Designing a minibinder against a Fusobacterium flavodoxin-like protein

A tryptophan sits in a loop on the surface of our target, a flavodoxin-like domain-containing protein from Fusobacterium. Around it lie a largely hydrophobic helical stretch and a glycine-rich loop, and our 64-residue binder is modelled across them. Every structure and outcome here is a computational prediction, and none comes from an assay.

Here is the target: MENKVLVVYFTWSGTSKITAEIMKEELNADIFQIETVKKYPDKYIPCVAQAGVEKFKKERPQLKAEIENISDYEKIVLVFPNWWGTLPMSVFSFLEKYDFAGKTILPICMHGGGGLTNTIKDLKKVCPAANILEGTPIKKQDAESEATKEILKKLAEEIK

And here is the starting binder: DDMEETYKKYEKYGLEGAFDLFASFVEKEFKKEGVDVDFKDPKVREILLDHALDYINMYKKKNQ

Predicted complex (target, then binder):
């Protein structure tokens, strides 16, 4: 049967969800939200602080849900914010839970102005046997722009 | 709320002022958790300034 694409995202402010839903529609994909058992603070600065503590302590937050059928997907679109110059620790929790060897991962990084920083480098370290495509930085403020939608449509054509 | 306070610091002192608010709060939380990070390290400072600017932009968008 045809190989289905899975869109996986983590979001705090909602911008990764916007991008993930566009990719889901463009690819006719399944979608999975990474959610943590412990809720991040609702306010920005406390959230930045908790994200930083998690990163520097190398914590792996417990996730609310699992994917039972990850092996059915040969292609993953991974949408996430840039937190402290890397992937959110919740995204590390997800990536370390499954085997991505041989899968193609298309990373899309939502950022405020810092770009990718170490996000793709760190993704390659945690998923060394995956085919990790060139990461695409998307400014959070541009997530709904027509220019961004065109970028996402092009990315969808490339991973099909 | 912390968005309005951050924006007031930005208006009065620019991005450096917003950074001071972020750095003070984050350093206190790190110390509570036993995380020893040098907030004068240029890499740490750059990340915090990027987050401070991101927060200011979110506040502007929310209030348009």
């Amino acid at each position: 049967m045809e190989n289905k694409v899975l869109v996986v995202y983590f979001t705090w402010s909602g911008t990764s969800k916007i991008t993930a839903e566009i990719m889901k529609e463009e690819l006719n994909a399944d979608i999975f939200q990474i959610e943590t058992v412990k809720k991040y603070p609702d306010k920005y600065i406390p959230c930045v602080a908790q994200a930083g503590v998690e990163k520097f302590k190398k914590e792996r937050p417990q996730l609310k849900a699992e994917i039972e059928n990850i092996s059915d997907y040969e292609k993953i679109v991974l949408v996430f914010p840039n937190w402290w110059g890397t992937l959110p620790m919740s995204v590390f929790s997800f990536l370390e839970k499954y085997d991505f060897a041989g899968k193609t991962i298309l990373p899309i990084c939502m950022h405020g102005g810092g770009g990718l920083t170490n996000t793709i480098k760190d993704l390659k370290k945690v998923c060394p046997a995956a085919n990790i495509l060139e990461g695409t930085p998307i400014k959070k403020q541009d997530a709904e722009s027509e220019a961004t939608k065109e970028i996402l449509k092009k990315l969808a054509e490339e991973i099909k | 709320d912390d968005m309005e306070e951050t924006y007031k610091k930005y208006e009065k002192y620019g991005l450096e002022g917003a950074f001071d608010l972020f750095a003070s709060f984050v350093e206190k939380e790190f110390k509570k958790e036993g995380v020893d990070v040098d907030f004068k390290d240029p890499k740490v400072r750059e990340i915090l300034l990027d987050h401070a600017l991101d927060y200011i932009n979110m506040y502007k968008k929310k209030n348009q």

That tryptophan is the target's Trp84. The binder's second helix lies along the target's helical stretch from Tyr44 to Lys57, while its third runs past Trp84, Tyr44 and the loop from Gly112 to Gly114. In each round we make a few swaps in the binder and compare the result with the parent sequence, the best design so far.

We begin with Glu33Met/His51Tyr, and predicted binding rises sharply. In the second helix, Met33 gives up a salt bridge to the target's Lys57 but adds Ala49 to its contact with Val53, a greasy patch that should suit methionine. In the third, Tyr51 keeps its touch on the target's Val48, leans on Tyr44 and Trp84, and hydrogen bonds to the Trp84 backbone. Either swap could be responsible, and both go into the parent sequence.

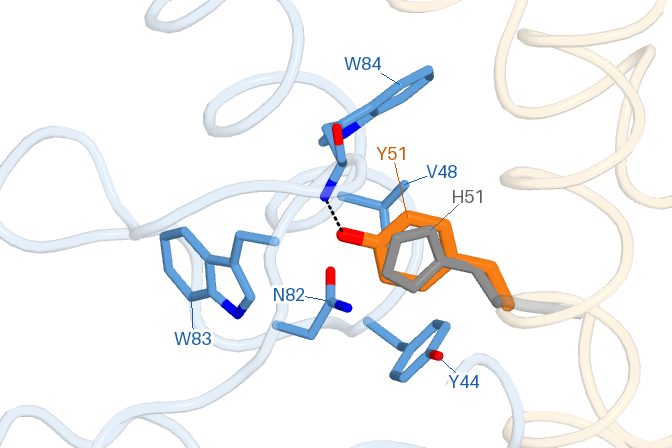
His51Tyr beside the target's Tyr44, Val48 and Trp84, with the old side chain gray, the new one orange and target residues blue. The close-ups each come from a single predicted structure, whose polar contacts are dashed; some don't hold up in repeat predictions, and the text doesn't count them.

Next the binder takes Phe22Tyr/Phe25Tyr/Ile47Met, and its predicted affinity holds steady. Both tyrosines keep the old phenylalanine contacts around the target's Ile45. Met47, in the third helix, reaches beyond Trp84 to the target's Lys55 and Phe56, but Tyr51 loses its bond to Trp84. Gains and losses may cancel, and we keep the parent sequence.

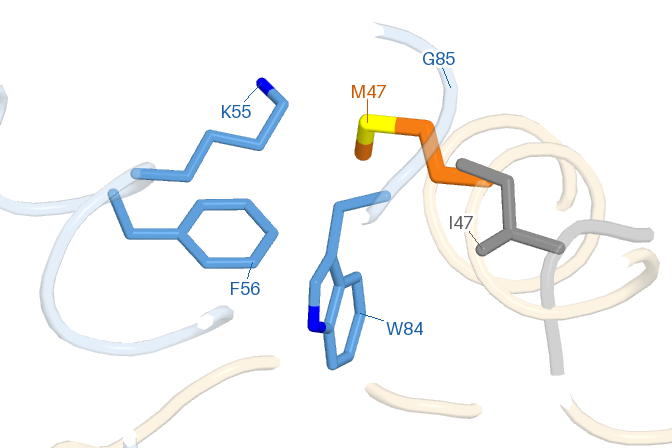
Ile47Met with the target's Lys55, Phe56 and Trp84.

As for Phe22His/Asp50Phe/Asp54Glu, modelled binding suffers badly. Glu54 preserves the hydrogen bond to the target's Tyr44 and the salt bridge to Lys140. His22, however, lets go of the target's Ile45, and Phe50 rests against the glycine loop with no way to make the aspartate's hydrogen bond to Gly114. Those losses are the likelier culprits.

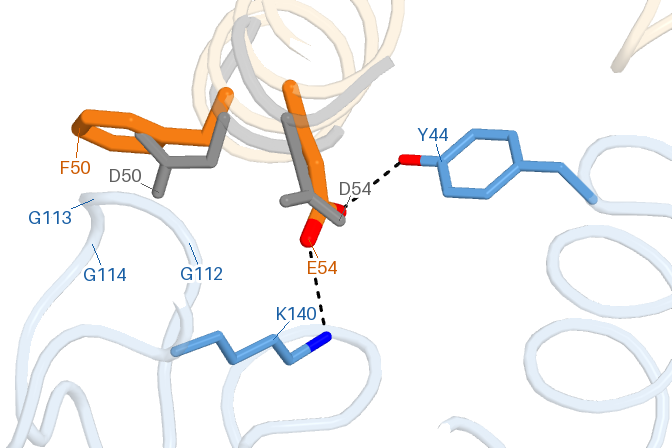
Asp54Glu and Asp50Phe near the target's Tyr44, Gly114 and Lys140.

Given Val26Ile/Glu29Gln, predicted binding stays level. The larger Ile26 extends from the target's Val48 to Ile45 and Trp84, while Gln29 keeps Ala49 and leaves Pro46. The binder's Asp50 also loses its bond to Gly114, so the extra packing comes with losses elsewhere.

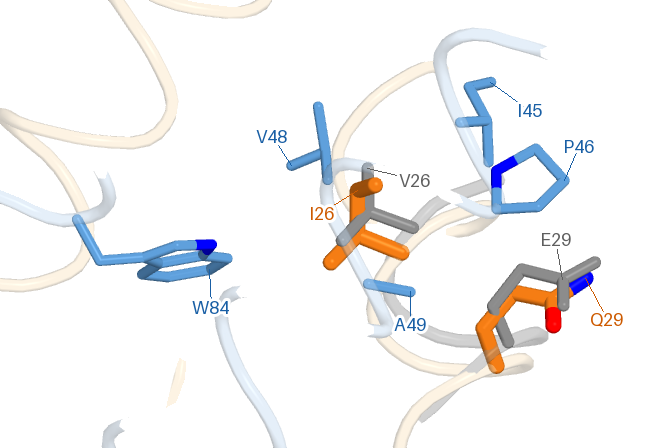
Val26Ile and Glu29Gln facing the target's Ile45, Pro46, Val48, Ala49 and Trp84.

With Phe25Glu/Glu29Tyr/Met33Asn, computed affinity again holds steady. Glu25 still meets the target's Ile45, and Tyr29 still covers Pro46 and Ala49. Asn33 leaves Ala49 but keeps Val53, and its backbone bonds to the target's Lys57. This side of the second helix seems to accept quite different chemistry.

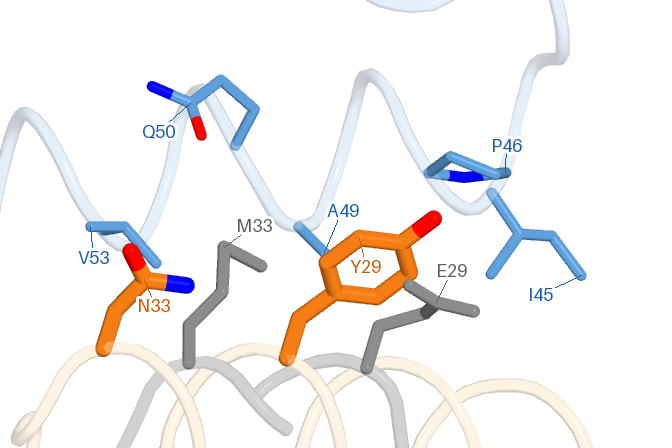
Glu29Tyr and Met33Asn along the target's Pro46, Ala49 and Val53.

On to Met3Pro/Tyr51His, where predicted binding is essentially unaffected. Position 3 has no lasting target contact either way, though the binder's Asp1 now reaches the target around Tyr44. His51 trades packing against Tyr44 for Trp83 and bonds to the Trp84 backbone just as tyrosine does. That suggests tyrosine is not essential here, but the parent sequence stands.

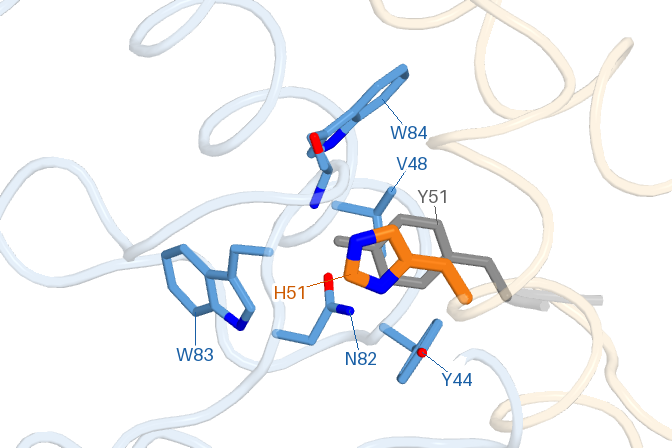
Tyr51His among the target's Tyr44, Val48, Trp83 and Trp84.

Under Glu29Met/Met58Ile, binding is expected to stay level. Met29 adds the target's Ile45 to Pro46 and Ala49, and Ile58 sits against Tyr44 as methionine did. Meanwhile the binder's Val26 and Met33 slip off Val48 and Ala49, so packing seems mostly redistributed.

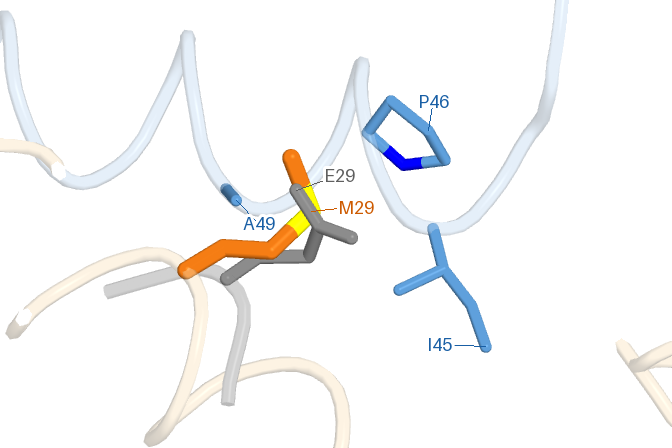
Glu29Met over the target's Ile45, Pro46 and Ala49.

We then make Tyr51Val/Tyr55Phe in the third helix, and predicted affinity falls steeply. Val51 keeps the target's Val48 and its own backbone bond to Tyr44, but loses Trp84 entirely and no longer packs against Tyr44. Phe55 stays with Tyr44 and loses Ile45. Valine is probably too short to span this gap, although the missing hydroxyl at 55 may also matter.

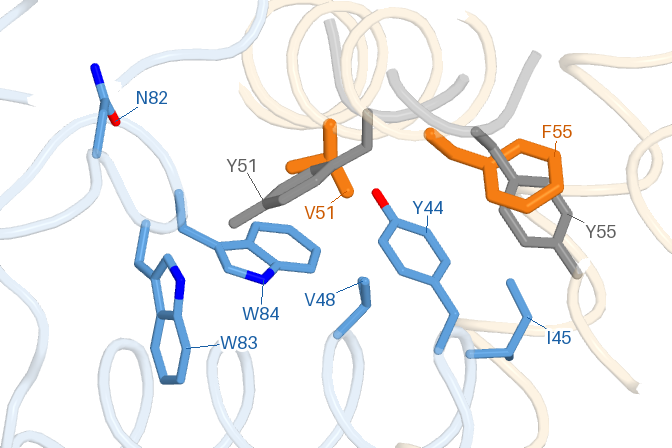
Tyr51Val and Tyr55Phe with the target's Tyr44, Ile45, Val48 and Trp84.

In the case of Leu48Gln/Tyr51Met, modelled binding improves. Gln48 lies against the target's Trp84 as leucine did. Met51 cannot make tyrosine's bond to Trp84, yet still spans Tyr44, Val48 and Trp84, and the binder's Phe22, Val26 and Phe39 pick up hydrophobic contacts. Perhaps a flexible side chain lets its neighbours settle closer. Both swaps enter the parent sequence.

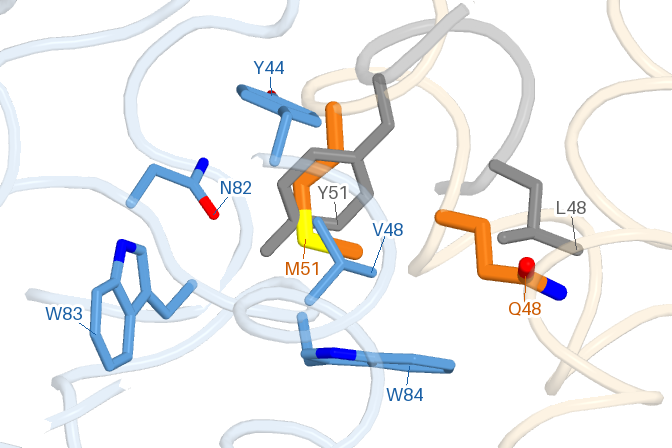
Tyr51Met and Leu48Gln around the target's Tyr44, Val48 and Trp84.

Given Asp2Lys/Met51His, predicted binding drops sharply. Neither residue at position 2 holds a steady contact with the target. His51 exchanges packing on Tyr44 for Trp83 and a bond to the Trp84 backbone, while the binder's Asp50 loses Asn82 and its Asn57 loses Gly112. Histidine was tolerated earlier, so the new charge or the neighbouring Gln48 may matter; the contacts do not settle it.

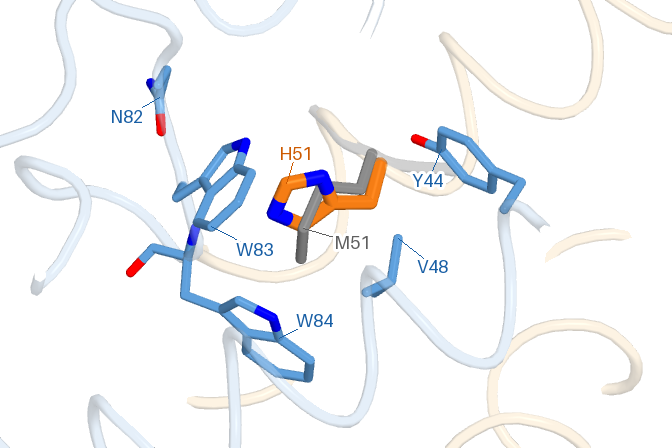
Met51His beside the target's Tyr44, Trp83 and Trp84.

With Asp50Gly/Met51His/Asn57Pro, computed affinity falls a long way. In the parent sequence, Asp50 hydrogen bonds to the backbone of the target's Gly112, Gly113 and Gly114, whereas Gly50 only grazes that loop. Pro57 gives up asparagine's bond to Gly112, and His51 reaches Trp84 but lacks the backbone bond to Tyr44. Glycine and proline also tend to destabilise helices, which may compound the damage.

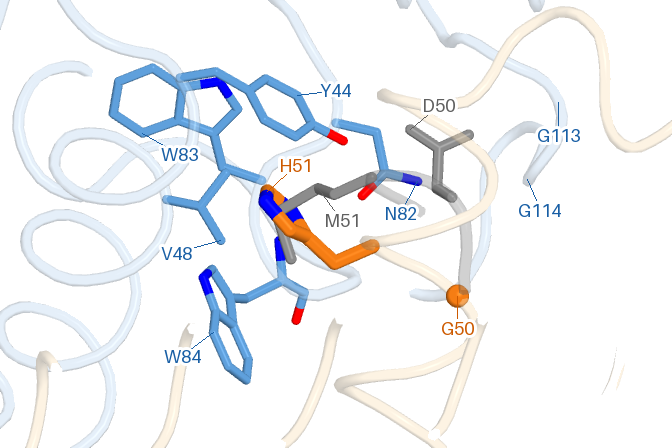
Met51His and Asp50Gly near the target's Trp84, Gly113 and Gly114.

Turning to Ile47Leu/Tyr55Arg/Lys61Ile, predicted binding suffers heavily. Leu47 keeps the target's Trp84 but loses Lys55 and Gly85. Arg55 stays on the target's Tyr44 and leaves Ile45, bringing a charge to a hydrophobic spot. Ile61 gains a contact with the target's Gln141, apparently too little to compensate.

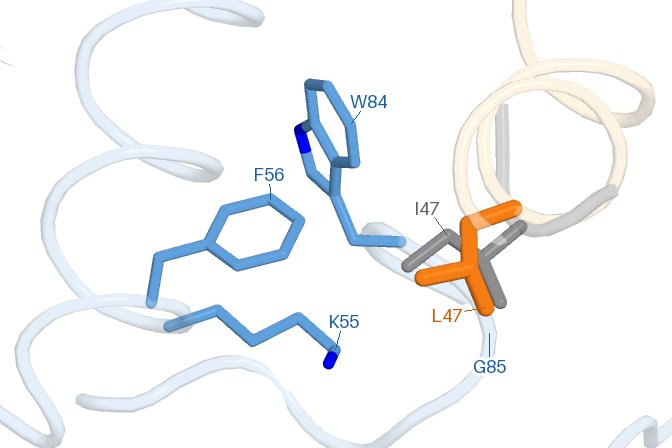
Ile47Leu with the target's Lys55, Trp84 and Gly85.

Given Val26Ile/Glu29Leu, modelled binding drops a great deal. Ile26 adds the target's Ala49 and Leu29 adds Ile45 and Pro46, while the binder's Phe22 and Met33 lose Val48 and Ala49. Crowding is possible, but Ile26 was tolerated alongside Gln29 in an earlier parent sequence, and the contacts hardly explain so large a drop.

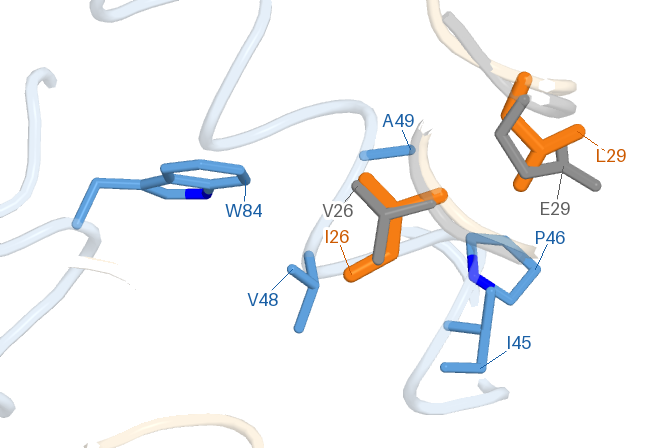
Val26Ile and Glu29Leu against the target's Ile45, Pro46 and Ala49.

The binder next takes Phe39Trp/Asn57Thr, and its predicted affinity falls. In the loop between the second and third helices, Trp39 only brushes the target's Trp84, where phenylalanine rested against it. Thr57 loses the bond to Gly112 and has no steady partner, plausibly because it is shorter. Either loss could account for the result.

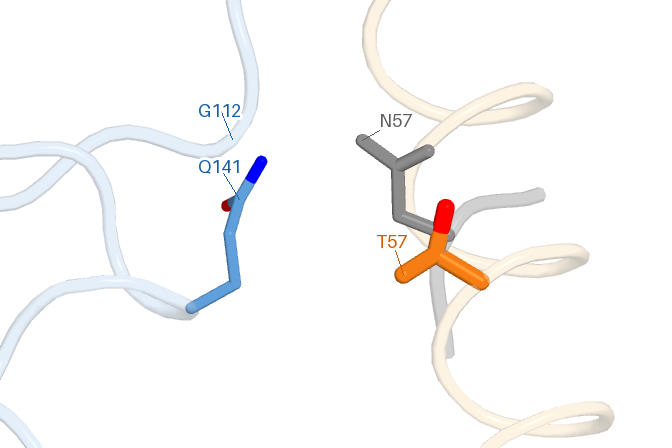
Asn57Thr near the target's Gly112 and Gln141.

With Asp2Glu/Gln48Leu/Met51His, modelled binding improves. Glu2 just skims the target's Ile45, and Leu48 puts a hydrocarbon side chain back against Trp84. His51 again trades packing on Tyr44 for Trp83 and the bond to the Trp84 backbone. Both poor rounds that introduced His51 had glutamine at 48, so histidine may prefer leucine beside it, though other swaps cloud that comparison. All three go into the parent sequence.

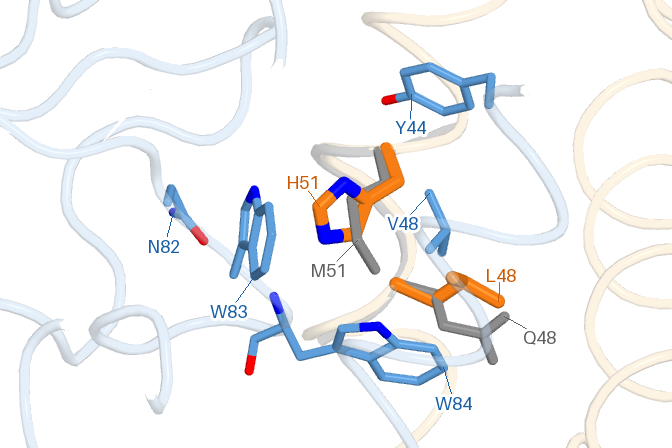
Met51His and Gln48Leu around the target's Val48, Trp83 and Trp84.

Given Glu29Tyr/Ile47Glu, predicted binding stays level. Tyr29 adds the target's Ile45. Glu47 loses Gly85 but remains against Trp84 and turns its packing contact with the target's Lys55 into a salt bridge, which may pay for the lost hydrophobic surface. We keep the parent sequence.

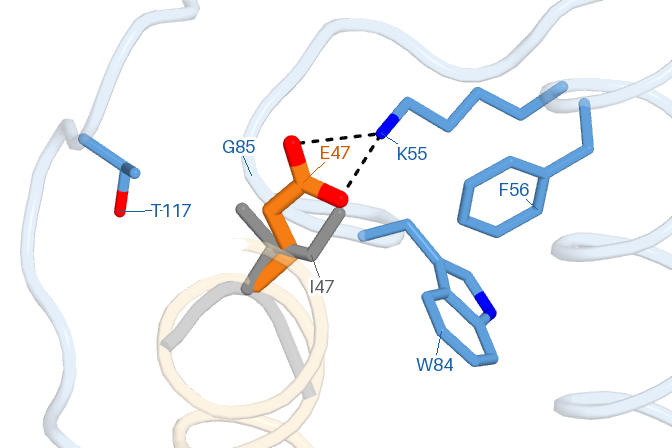
Ile47Glu with the target's Lys55, Trp84 and Gly85.

Under Phe25Tyr/Leu48Lys/Asp50Ala, computed affinity falls steeply. Tyr25 keeps the target's Ile45, as it did before. Lys48 comes away from Trp84, and Ala50 has no carboxylate to offer the glycine loop. The binder is weakened at both target loops, which likely explains the prediction.

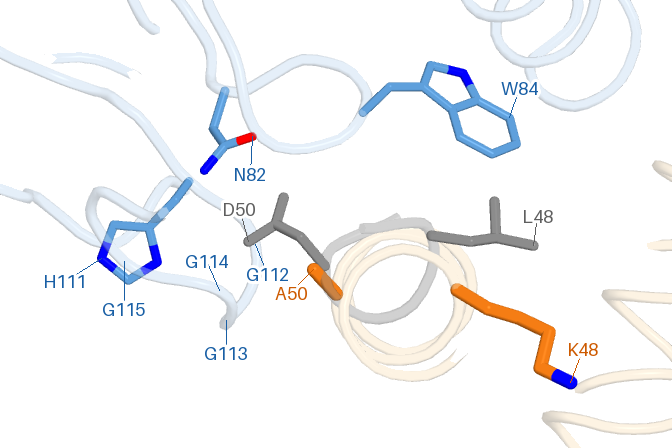
Asp50Ala and Leu48Lys facing the target's Trp84 and Gly112 to Gly115.

As for Glu29Lys/Asp50Glu, predicted binding suffers. Lys29 keeps the target's Ala49 and loses Pro46. Glu50 preserves the hydrogen bonds to the glycine loop but no longer packs against Gly112 and Gly114. The longer acid may fit less snugly, although the charge reversal at 29 could also contribute.

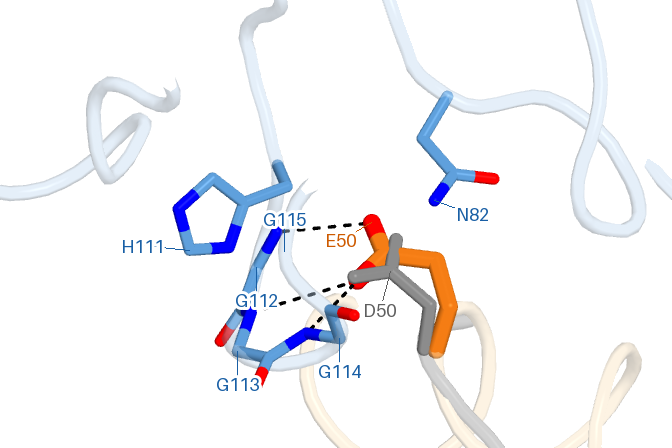
Asp50Glu at the target's Asn82, His111 and Gly112 to Gly114.

Given Met33Phe/Val35Ala/His51Phe, modelled binding drops. Phe33 keeps the target's Val53 but loses Ala49 and Gln50, and Ala35, in the binder's loop, scarcely reaches Val53. Phe51 packs widely, adding Tyr44, but cannot hydrogen bond to Trp84. Met51 managed without that bond, so the thinner packing around Val53 may matter as much.

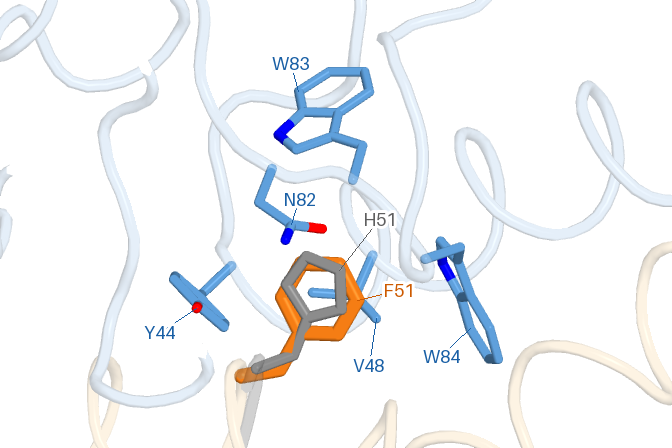
His51Phe among the target's Tyr44, Val48, Trp83 and Trp84.

The best design, then, is the one made by Asp2Glu/Gln48Leu/Met51His: DEMEETYKKYEKYGLEGAFDLFASFVEKEFKKMGVDVDFKDPKVREILLDHALDYINMYKKKNQ

It is predicted to bind far better than the start, with a confidently modelled interface. Positions 48 and 51 have come full circle, leaving only Asp2Glu and Glu33Met, neither tested alone. Met33 has the clearer role at the interface, though the round with Asn33 warns us against calling it essential.

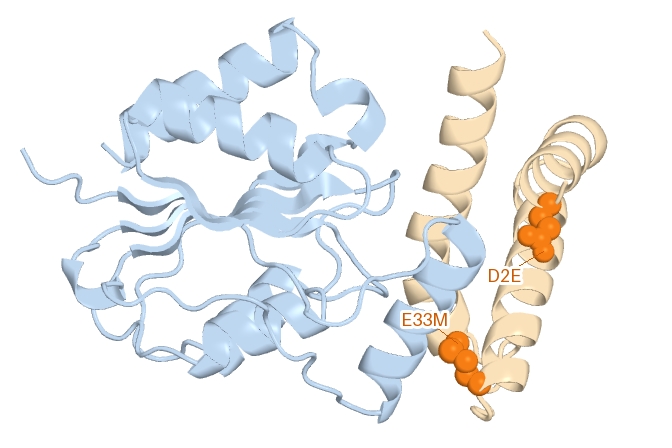
The final complex, with the target pale blue, the binder pale orange and side chains that differ from the start as orange spheres.

So what does this target want? The predictions favor hydrophobic cover for its Trp84 and the neighbouring helical stretch, supplied by the binder's Phe22, Val26, Phe30, Met33, Val35, Phe39 and Leu48. At binder position 51 they favor a side chain that reaches from the target's Val48 to Trp84: histidine, tyrosine or methionine, depending on its surroundings. The binder's Tyr55 is worth keeping against the target's Tyr44 and Ile45.

At the glycine loop, the predictions favor polar partners for the exposed backbone: Asp50 above all, supported by Asn57, with Asp54 linking the target's Tyr44 and Lys140. Every round that replaces Asp50, Tyr55 or Asn57 fares worse, though always with other swaps present. Binder positions 25, 29 and 47 allow more variety, but not every combination. The things to avoid, on these predictions, are removing the aspartate at 50, shrinking 51 to valine, placing positive charges at 48 or 55, putting glycine or proline in the third helix, and assuming that more hydrophobic contact must mean a better binder.